# A minibinder for a deazaflavin-dependent oxidoreductase

The target was a deazaflavin-dependent oxidoreductase of the nitroreductase family, from Actinomycetes.

Target sequence: MFGSPLVGVVNRLFVGLLGAPVLGRFARRGLTRIRYVGRRSGRTVETPVGYRRAGDEIVINVLAPDKKVWWRNFTGDGGPITLLDVDGGRAGYAVAHRDARGRVEVRVRLG

Starting binder: SEAELDEISELLEDLLDAVQEVQERGVDEMTKEELRQLLREADRVERAILRAIPNRAARRSIARNFRPFKRVLESYIRAAAQ

Predicted complex (target, then binder):
Amino acid sequence: MFGSPLVGVVNRLFVGLLGAPVLGRFARRGLTRIRYVGRRSGRTVETPVGYRRAGDEIVINVLAPDKKVWWRNFTGDGGPITLLDVDGGRAGYAVAHRDARGRVEVRVRLG
Amino acid sequence: SEAELDEISELLEDLLDAVQEVQERGVDEMTKEELRQLLREADRVERAILRAIPNRAARRSIARNFRPFKRVLESYIRAAAQ
Repeated sequence: MFGSPLVGVVNRLFVGLLGAPVLGRFARRGLTRIRYVGRRSGRTVETPVGYRRAGDEIVINVLAPDKKVWWRNFTGDGGPITLLDVDGGRAGYAVAHRDARGRVEVRVRLG
Repeated sequence: SEAELDEISELLEDLLDAVQEVQERGVDEMTKEELRQLLREADRVERAILRAIPNRAARRSIARNFRPFKRVLESYIRAAAQ
């Protein structure tokens, strides 16, 4: 998909909302946009997620994982990802893991 | 309040999930109704945030942030084949 106006306006909305006092409380853990290429679609996707640092990795706990598509791009052997708002923009490699209780973590090793 | 912030967080996550799906599938694969639902979700987030903010200037700033996003969705709705 060429020239995604949606990506631009989502980014503008996200930046504007991060500046709002009410949303500053959402960022108690880190908040970053992720960028990746959809495994099936081949399209570049950007979306905000919450994260935390765990040692040398970035950990994203996926809330309501059955309702979400993005983490499925990183199952199996995983895949490349960019964390746009971590350390000024970092490339990494993400692997999704679903535990026995159905909870999903995406762990990103930074390059 | 804490309950208001939890509500805003849930609605915002739902909105972002829907936007992510549009990006994955491509806007040309979305129906008018799916895009209208996305617009309704954006409105719900905006309203929830505005209820939580008493300052008039801050409320206007929030509305200004949502306007371009909603405008793009409206253009997609007009362009959608079905």

All structures and outcomes described here were predicted by computation, and none was tested in an experiment.

## The polar end of helix 1

In round 1, the modeled interface after L5M, Q20D, A52G and N65F was plausibly less stable than that of the starting design, which remained the template, the best design so far. Binder Gln20 had hydrogen-bonded to target Tyr36, and binder Asn65 to the backbone of target Gly16, while binder Leu5 and, marginally, Ala52 met target Val22. Aspartate has less reach than glutamine, and a phenylalanine ring cannot replace an amide's hydrogen bond. The variant could not be placed reliably, however, and no single mutation could be blamed.

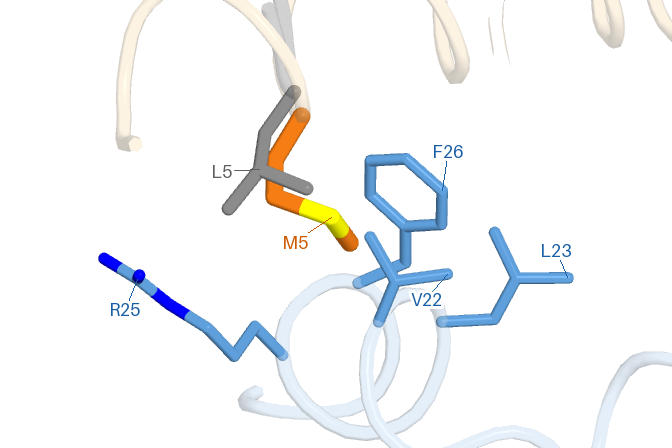
L5M overlaid on the template's pose near target Val22 and Phe26, with the old side chain gray, the new one orange and target residues blue. Only one of the repeated predictions is pictured each time, with dashes for its possible hydrogen bonds; a bond that most other predictions lack is treated as absent in the text.

The L5V, D14H, G26L and F69I variant of round 2 showed reduced predicted binding. In the template, Phe69 had spread across target Leu6, Val9, Val10 and Leu13, and binder Leu5 lay against target Val22, whereas binder Asp14 and Gly26 made little or no contact. Shrinking the nonpolar side chains may have cost packing, although the new contacts were uncertain.

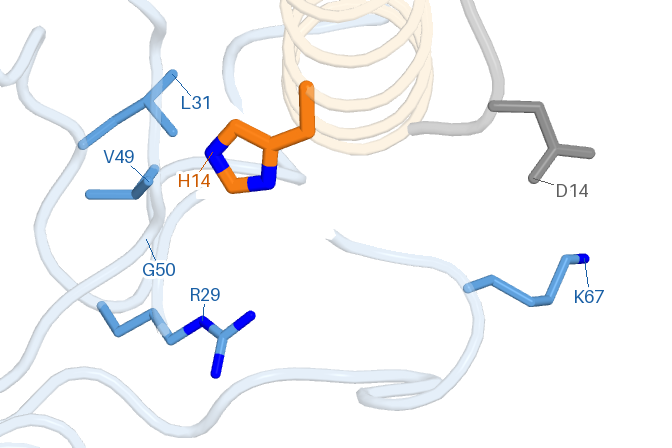
D14H overlaid on the template's pose, with target Arg29, Leu31, Val49 and Lys67.

With Q23D alone installed in round 3, the design was expected to be an inferior binder. Its Gln23 had rested on target Val45 and hydrogen-bonded to the backbone of target Glu46. No dependable binding geometry emerged with aspartate, which was perhaps too short for that bond and brought a negative charge close to an acidic residue.

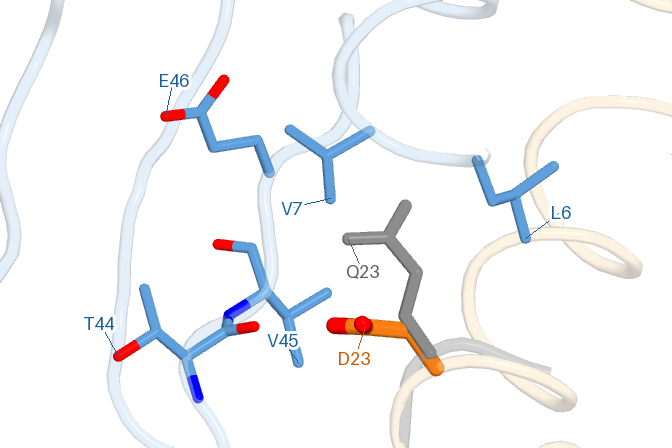
Q23D overlaid on the template's pose beside target Val45 and Glu46.

When S9F, L16I, Q23D and V72F were modeled in round 4, the complex was destabilized. Binder Ser9 had touched target Phe26, binder Leu16 target Pro48, and binder Val72 target Pro5 and Val9. Where their replacements lay was unresolved. Because Q23D had been unfavorable by itself, the result said little about the other mutations.

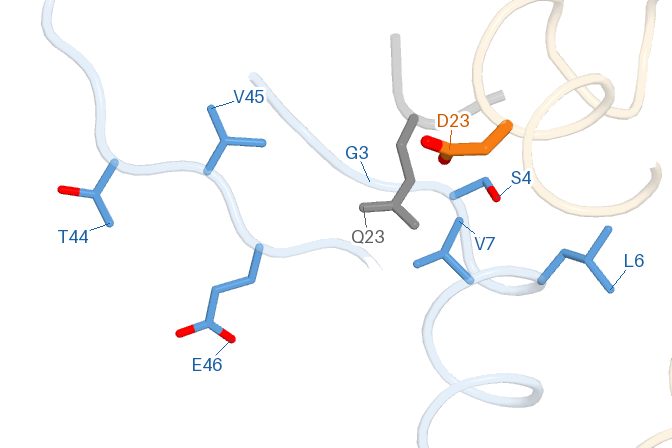
Q23D with target Leu6, Val7, Val45 and Glu46.

## Helix 3 and the turn out of helix 1

In round 5, the computed interface after V22I, F66D, V72I and Y76F was plausibly far less stable. Binder Phe66 had covered target Leu13 and Leu17, while binder Val22, Val72 and Tyr76 gathered around target Pro5, Leu6 and Val9. The variant found no well-defined position. A carboxylate facing leucines was a likely liability, though Y76F also removed the hydroxyl that presumably bonded to the backbone of target Leu6.

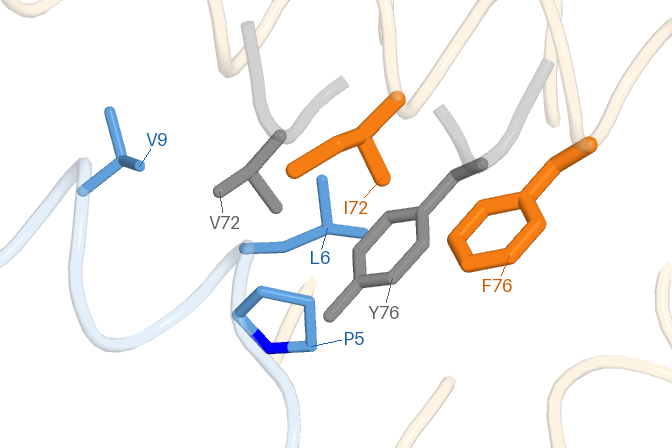
V72I and Y76F with target Pro5, Leu6 and Val9.

The round 6 variant, carrying E24D, G26P, V27P and P68A, showed weaker computed binding. Binder Glu24 had hydrogen-bonded to target Tyr36 and Asn73, and binder Pro68 had leaned on target Arg12. Binder Gly26 and Val27 only grazed the target. Shortening the acid or stiffening the loop with prolines could have disturbed this arrangement, but there was no trustworthy structure to distinguish the causes.

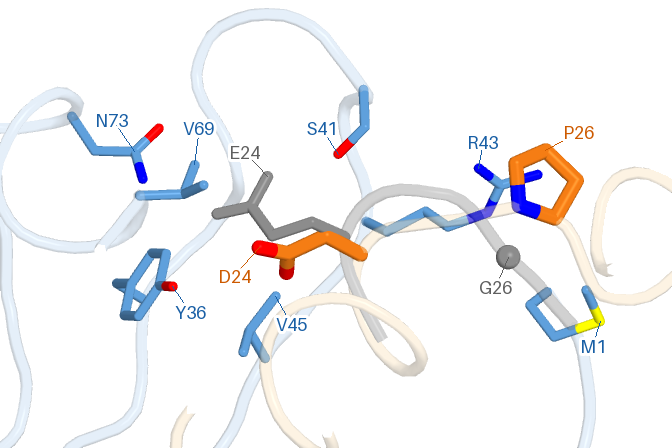
E24D and G26P overlaid on the template's pose, with target Tyr36, Ser41, Arg43 and Asn73.

With L5N, Q20Y, Q23Y and F66V installed in round 7, the binder was predicted to be inferior. Its Leu5 and Phe66 had met nonpolar target side chains, and its Gln20 and Gln23 had bonded to target Tyr36 and the Glu46 backbone. The variant's placement was uncertain. Less nonpolar surface at positions 5 and 66 may have mattered, as may the exchange of amides for bulky rings.

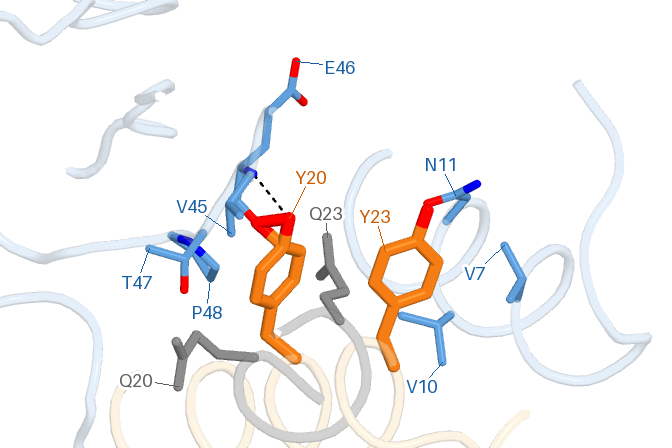
Q20Y and Q23Y with target Val7, Asn11, Glu46 and Thr47.

When V19W, Q20L, E24T and R25W were modeled in round 8, the complex was destabilized, leaving the starting design as the template. Binder Val19 had fitted against target Leu6 and Val10, where tryptophan might have been too large. The side-chain hydrogen bonds of binder Gln20 and Glu24 were also at risk, whereas binder Arg25 had hardly reached the target. No reliable arrangement was obtained to check either explanation.

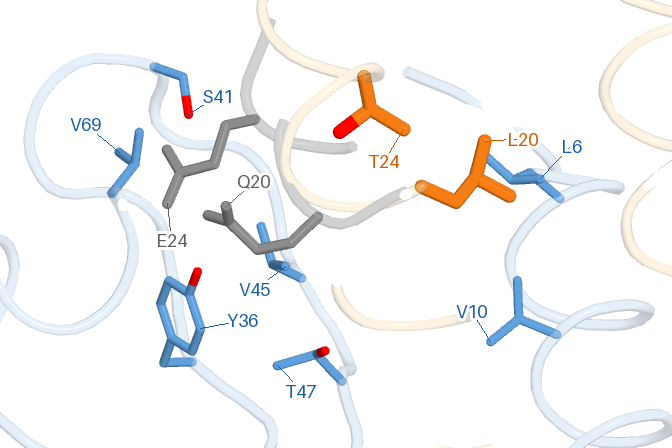
E24T and Q20L overlaid on the template's pose, with target Tyr36, Ser41, Val45 and Thr47.

## Helix 1 beside target Phe26 and Pro48

In round 9, the modeled interface after L5F, E13Q, Q20Y and N65H was plausibly more stable, and this variant became the template. Where binder Leu5 had met only target Val22, Phe5 lay among target Phe26, Arg29, Gly30, Leu31 and Gly50. Binder Gln13 exchanged a salt bridge with target Lys68 for a hydrogen bond. Binder Tyr20 met target Val7 in place of Tyr36, Thr47 and Trp70, and binder His65 kept the bond to the backbone of target Gly16.

The whole binder shifted, so that its Glu2 paired with target Arg29 and its Gln23 left target Val45 and Glu46. The broader seating of Phe5 offered a reasonable explanation, since a flat ring can approach glycine backbones closely, but the gain belonged to the mutations as a group.

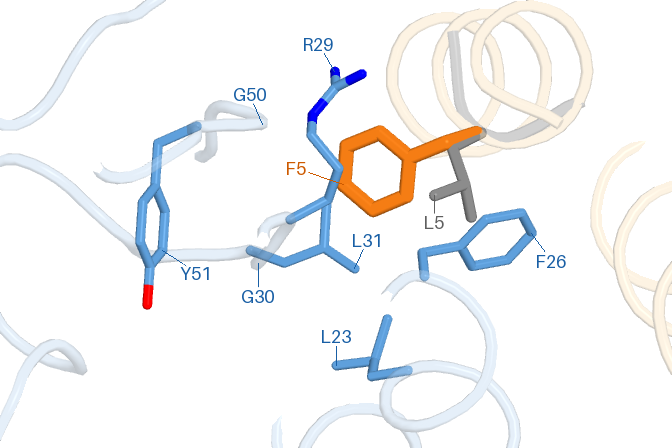
L5F, with the earlier binder overlaid on the new pose, among target Phe26, Arg29, Gly30, Leu31 and Gly50.

The F5W, Q23S and H65M variant of round 10 showed improved predicted binding and was carried forward as the template. The binder moved again, and its Trp5 lay against target Leu23 and Phe26, outside the site the phenyl ring had occupied. Binder Gln23 had bonded to the backbone of target Ser4, which Ser23 only brushed. Binder Met65 gave up the bond to target Gly16 for nonpolar contact with Leu17 and Ala20, a setting suited to its flexible chain. Binder Tyr20 also gained contact with target Asn11 and Thr47. This round did not show which mutations had helped.

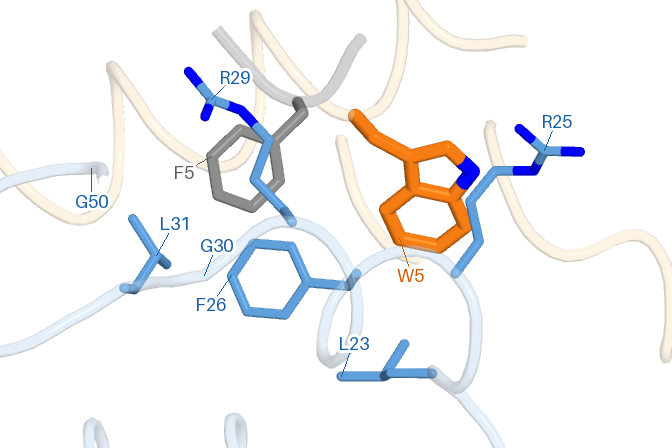
F5W with target Leu23, Phe26, Arg29 and Leu31.

With Q13E installed in round 11, the binder was expected to be far inferior. Its Gln13 had lain against target Pro48 and Val49, whereas Glu13 formed a salt bridge with target Arg29. Farther along the helix, binder Tyr20 lost its packing against target Asn11 and Thr47. The charge may have drawn the side chain away from the target's strand, with the new ion pair failing to repay the lost fit.

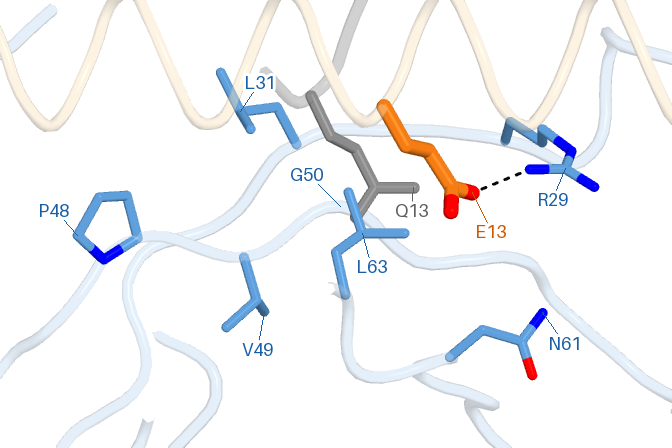
Q13E with target Arg29, Pro48 and Val49.

## The nonpolar face of the target's first helix

When W5L, L16I, Y20F and V72F were modeled in round 12, the complex was greatly destabilized. Binder Leu16 had sat among target Val10, Phe14 and Pro48, and binder Tyr20 had hydrogen-bonded to target Asn11. The mutations altered the branching of the former and removed the hydroxyl of the latter. They also offered less bulk to target Leu23 and Phe26 and more to Pro5, Leu6 and Val9. Any of these changes could have contributed, and the binding geometry was unresolved.

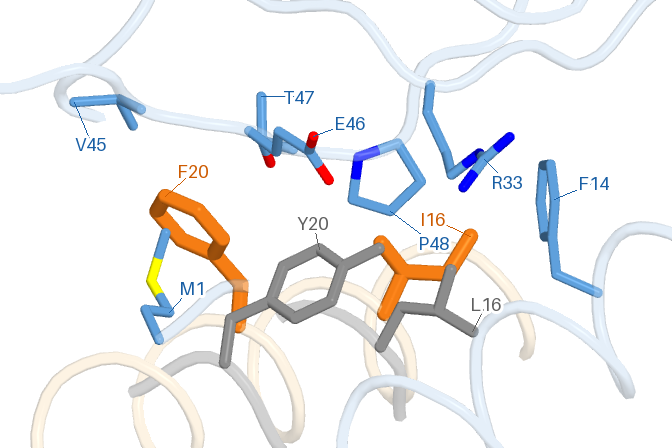
Y20F and L16I overlaid on the template's pose, with target Phe14, Glu46, Thr47 and Pro48.

In round 13, the predicted interface after F66W was far less stable. Binder Phe66 had spanned target Leu13 and Leu17, but Trp66 reached only Leu13. Binder Leu15 also parted from target Val10, and binder Met65 from target Ala20. The larger indole apparently fitted poorly between the helices, suggesting that shape mattered here as well as aromatic character.

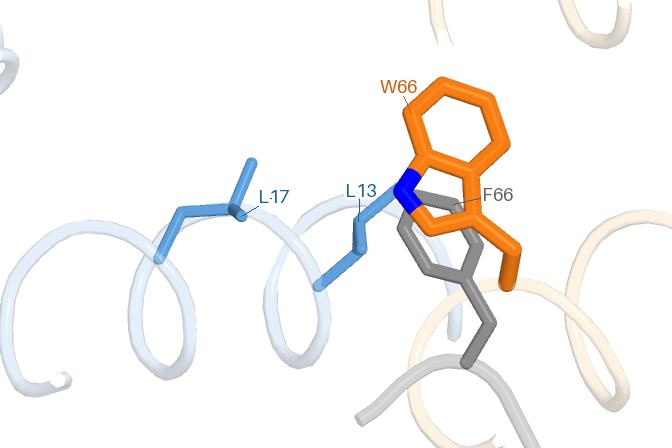
F66W with target Leu13 and Leu17.

The L16E variant of round 14 showed sharply reduced binding in the prediction. Binder Leu16 had bridged target Val10 and Phe14 on the helix and Pro48 on the strand, while the glutamate variant could not be positioned with any certainty. Burying a carboxylate among these residues would probably have stripped it of water without supplying a compensating partner.

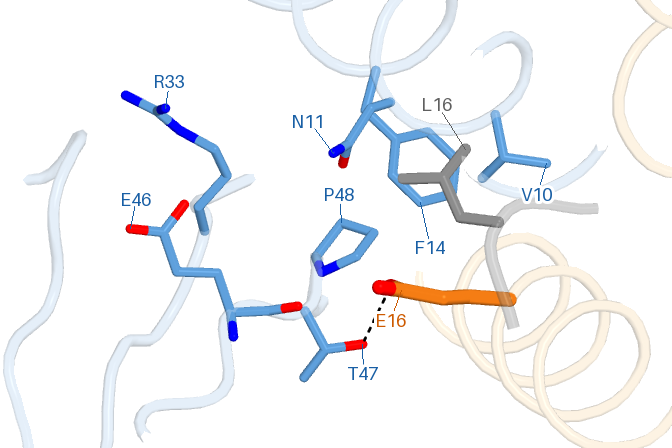
L16E with target Val10, Phe14 and Pro48.

## The surroundings of target Arg29

With E2D, W5D, E24M and V72L installed in round 15, the binder was predicted to be markedly inferior. Its Asp5 formed a salt bridge with target Arg25 and touched Phe26 and Arg29, where tryptophan had covered Leu23 and Phe26. Binder Leu72 kept the partners of valine. At formerly peripheral positions, binder Met24 reached target Lys67 and binder Asp2 grazed target Arg29. The binder shifted, and its Gln13 left target Pro48 and Val49. That movement and the missing ring may have outweighed the new salt bridge.

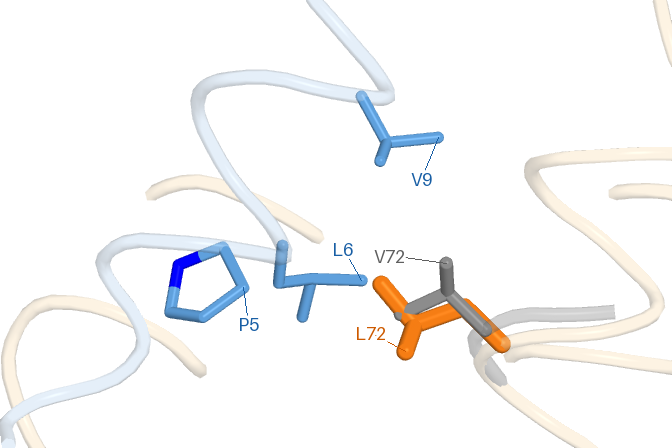
V72L, with the earlier binder overlaid on the new pose, beside target Pro5, Leu6 and Val9.

When D6T was modeled in round 16, the complex was strongly destabilized. Binder Asp6 had formed a salt bridge with target Arg29, which the neutral threonine scarcely reached. As the binder moved, its Ile8 left target Phe26 and its Gln13 left target Pro48 and Val49, although contacts appeared elsewhere. This particular ion pair seemed to help hold helix 1 in register.

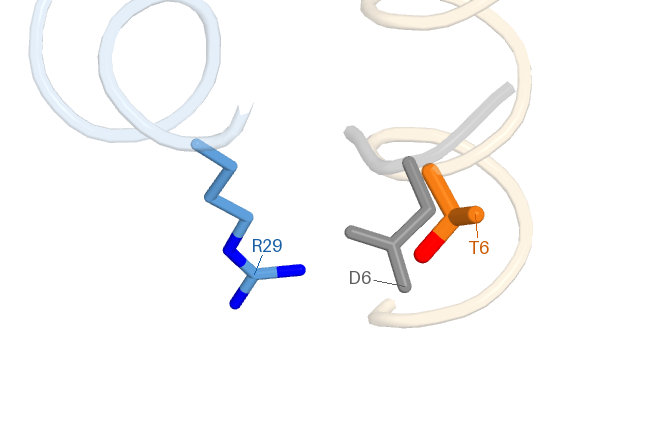
D6T, with the earlier binder overlaid on the new pose, beside target Arg29.

In round 17, the modeled interface after W5F was plausibly far more stable, and the variant became the template. Instead of lying against target Leu23 and Phe26, the binder's ring returned to the site formed by target Phe26, Arg29, Gly30, Leu31 and Gly50. Binder Ser9 gained a hydrogen bond to the backbone of target Gly50, and binder Asp6 met target Leu63, while some packing elsewhere was lost.

The smaller ring probably entered a recess that the indole could not. Because this single mutation reversed part of round 10, it also implied that the earlier gain had come from Q23S, H65M or both, despite the tryptophan.

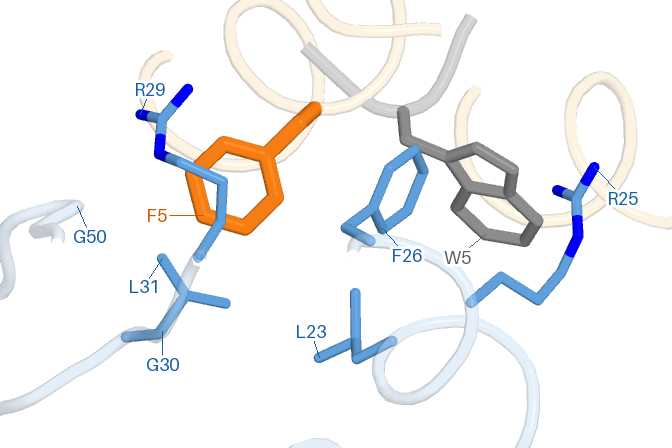
W5F with target Phe26, Arg29, Gly30, Leu31 and Gly50.

## The middle of helix 1

The E2Q, L12R and F69M variant of round 18 showed much weaker predicted binding. Binder Glu2 had paired with target Arg29, binder Leu12 had rested on target Phe14, and binder Phe69 had covered target Leu6, Val9, Val10 and Leu13. The new contacts could not be established. Removing the acid, placing a charge in a nonpolar seam and giving up a broad ring were all credible causes.

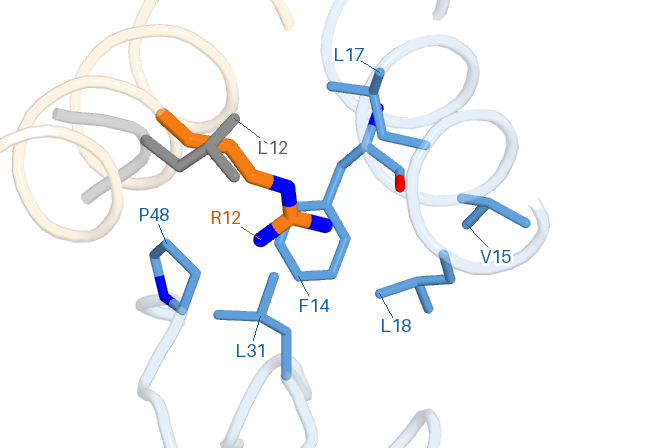
L12R overlaid on the template's pose, with target Phe14, Leu17, Leu31 and Pro48.

With D17I, Y20F, E24S and I53P installed in round 19, the binder was expected to be far inferior, and the template was retained. Binder Asp17 had hydrogen-bonded to target Thr47, binder Tyr20 had bonded to target Asn11 while touching Val7 and Glu46, and binder Ile53 had met target Val22. None of the replacements held a steady contact, though position 24 had had none to lose. The bonds from binder Ser9 to target Gly50 and from the backbone of binder Ala52 to target Arg25 also disappeared. The loss of these polar anchors probably contributed.

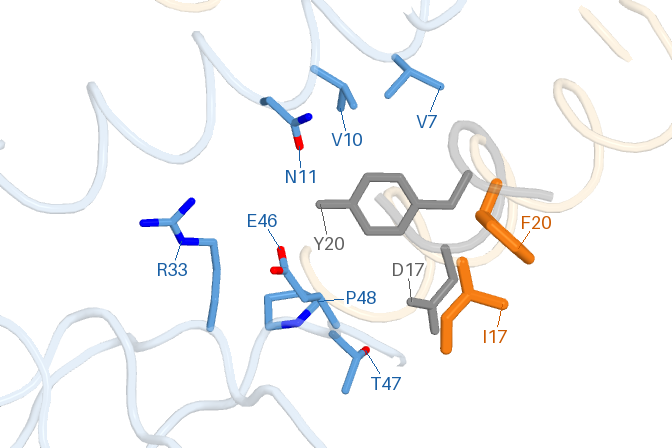
Y20F and D17I with target Val7, Asn11, Glu46 and Thr47.

## The interface as a whole

The best design was that of round 17, which differed from the start by L5F, E13Q, Q20Y, Q23S and N65M. It was predicted to bind far better than the starting design, and its interface was modeled with confidence.

Final binder: SEAEFDEISELLQDLLDAVYEVSERGVDEMTKEELRQLLREADRVERAILRAIPNRAARRSIARMFRPFKRVLESYIRAAAQ

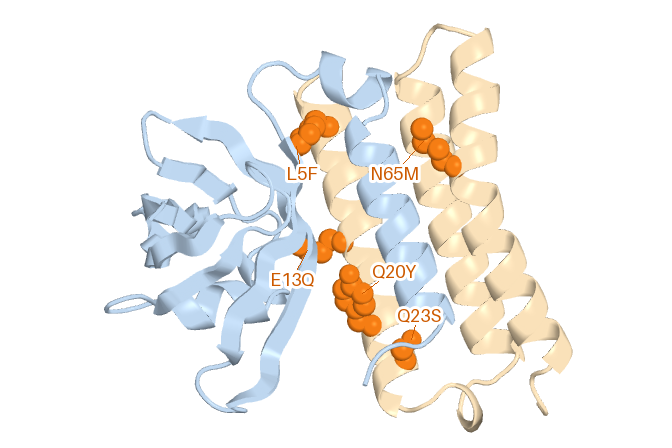
The final complex, with the target pale blue, the binder pale orange and the side chains that differ from the start as orange spheres.

The predictions favored a closely fitted nonpolar face against the target's helix from Leu6 to Leu17. The binder supplied it with Leu12, Leu15, Leu16 and Val19 on helix 1, and Met65, Phe66, Phe69, Val72, Leu73 and Tyr76 on helix 3. Binder Phe5 occupied a separate site between target Phe26 and Gly50. Single mutations gave the clearest preferences, with phenylalanine over tryptophan at binder positions 5 and 66, and leucine over glutamate at 16.

Around this core, the predictions favored an acid at binder position 6 for target Arg29 and a neutral glutamine at 13 beside target Pro48. The hydrogen bonds of binder Ser9, Asp17 and Tyr20 also appeared worth keeping, although these residues, like Ser23 and Met65, were changed only in combinations. The models disfavored charge in the nonpolar seam, oversized rings where phenylalanine already fitted, and new salt bridges obtained at the expense of packing.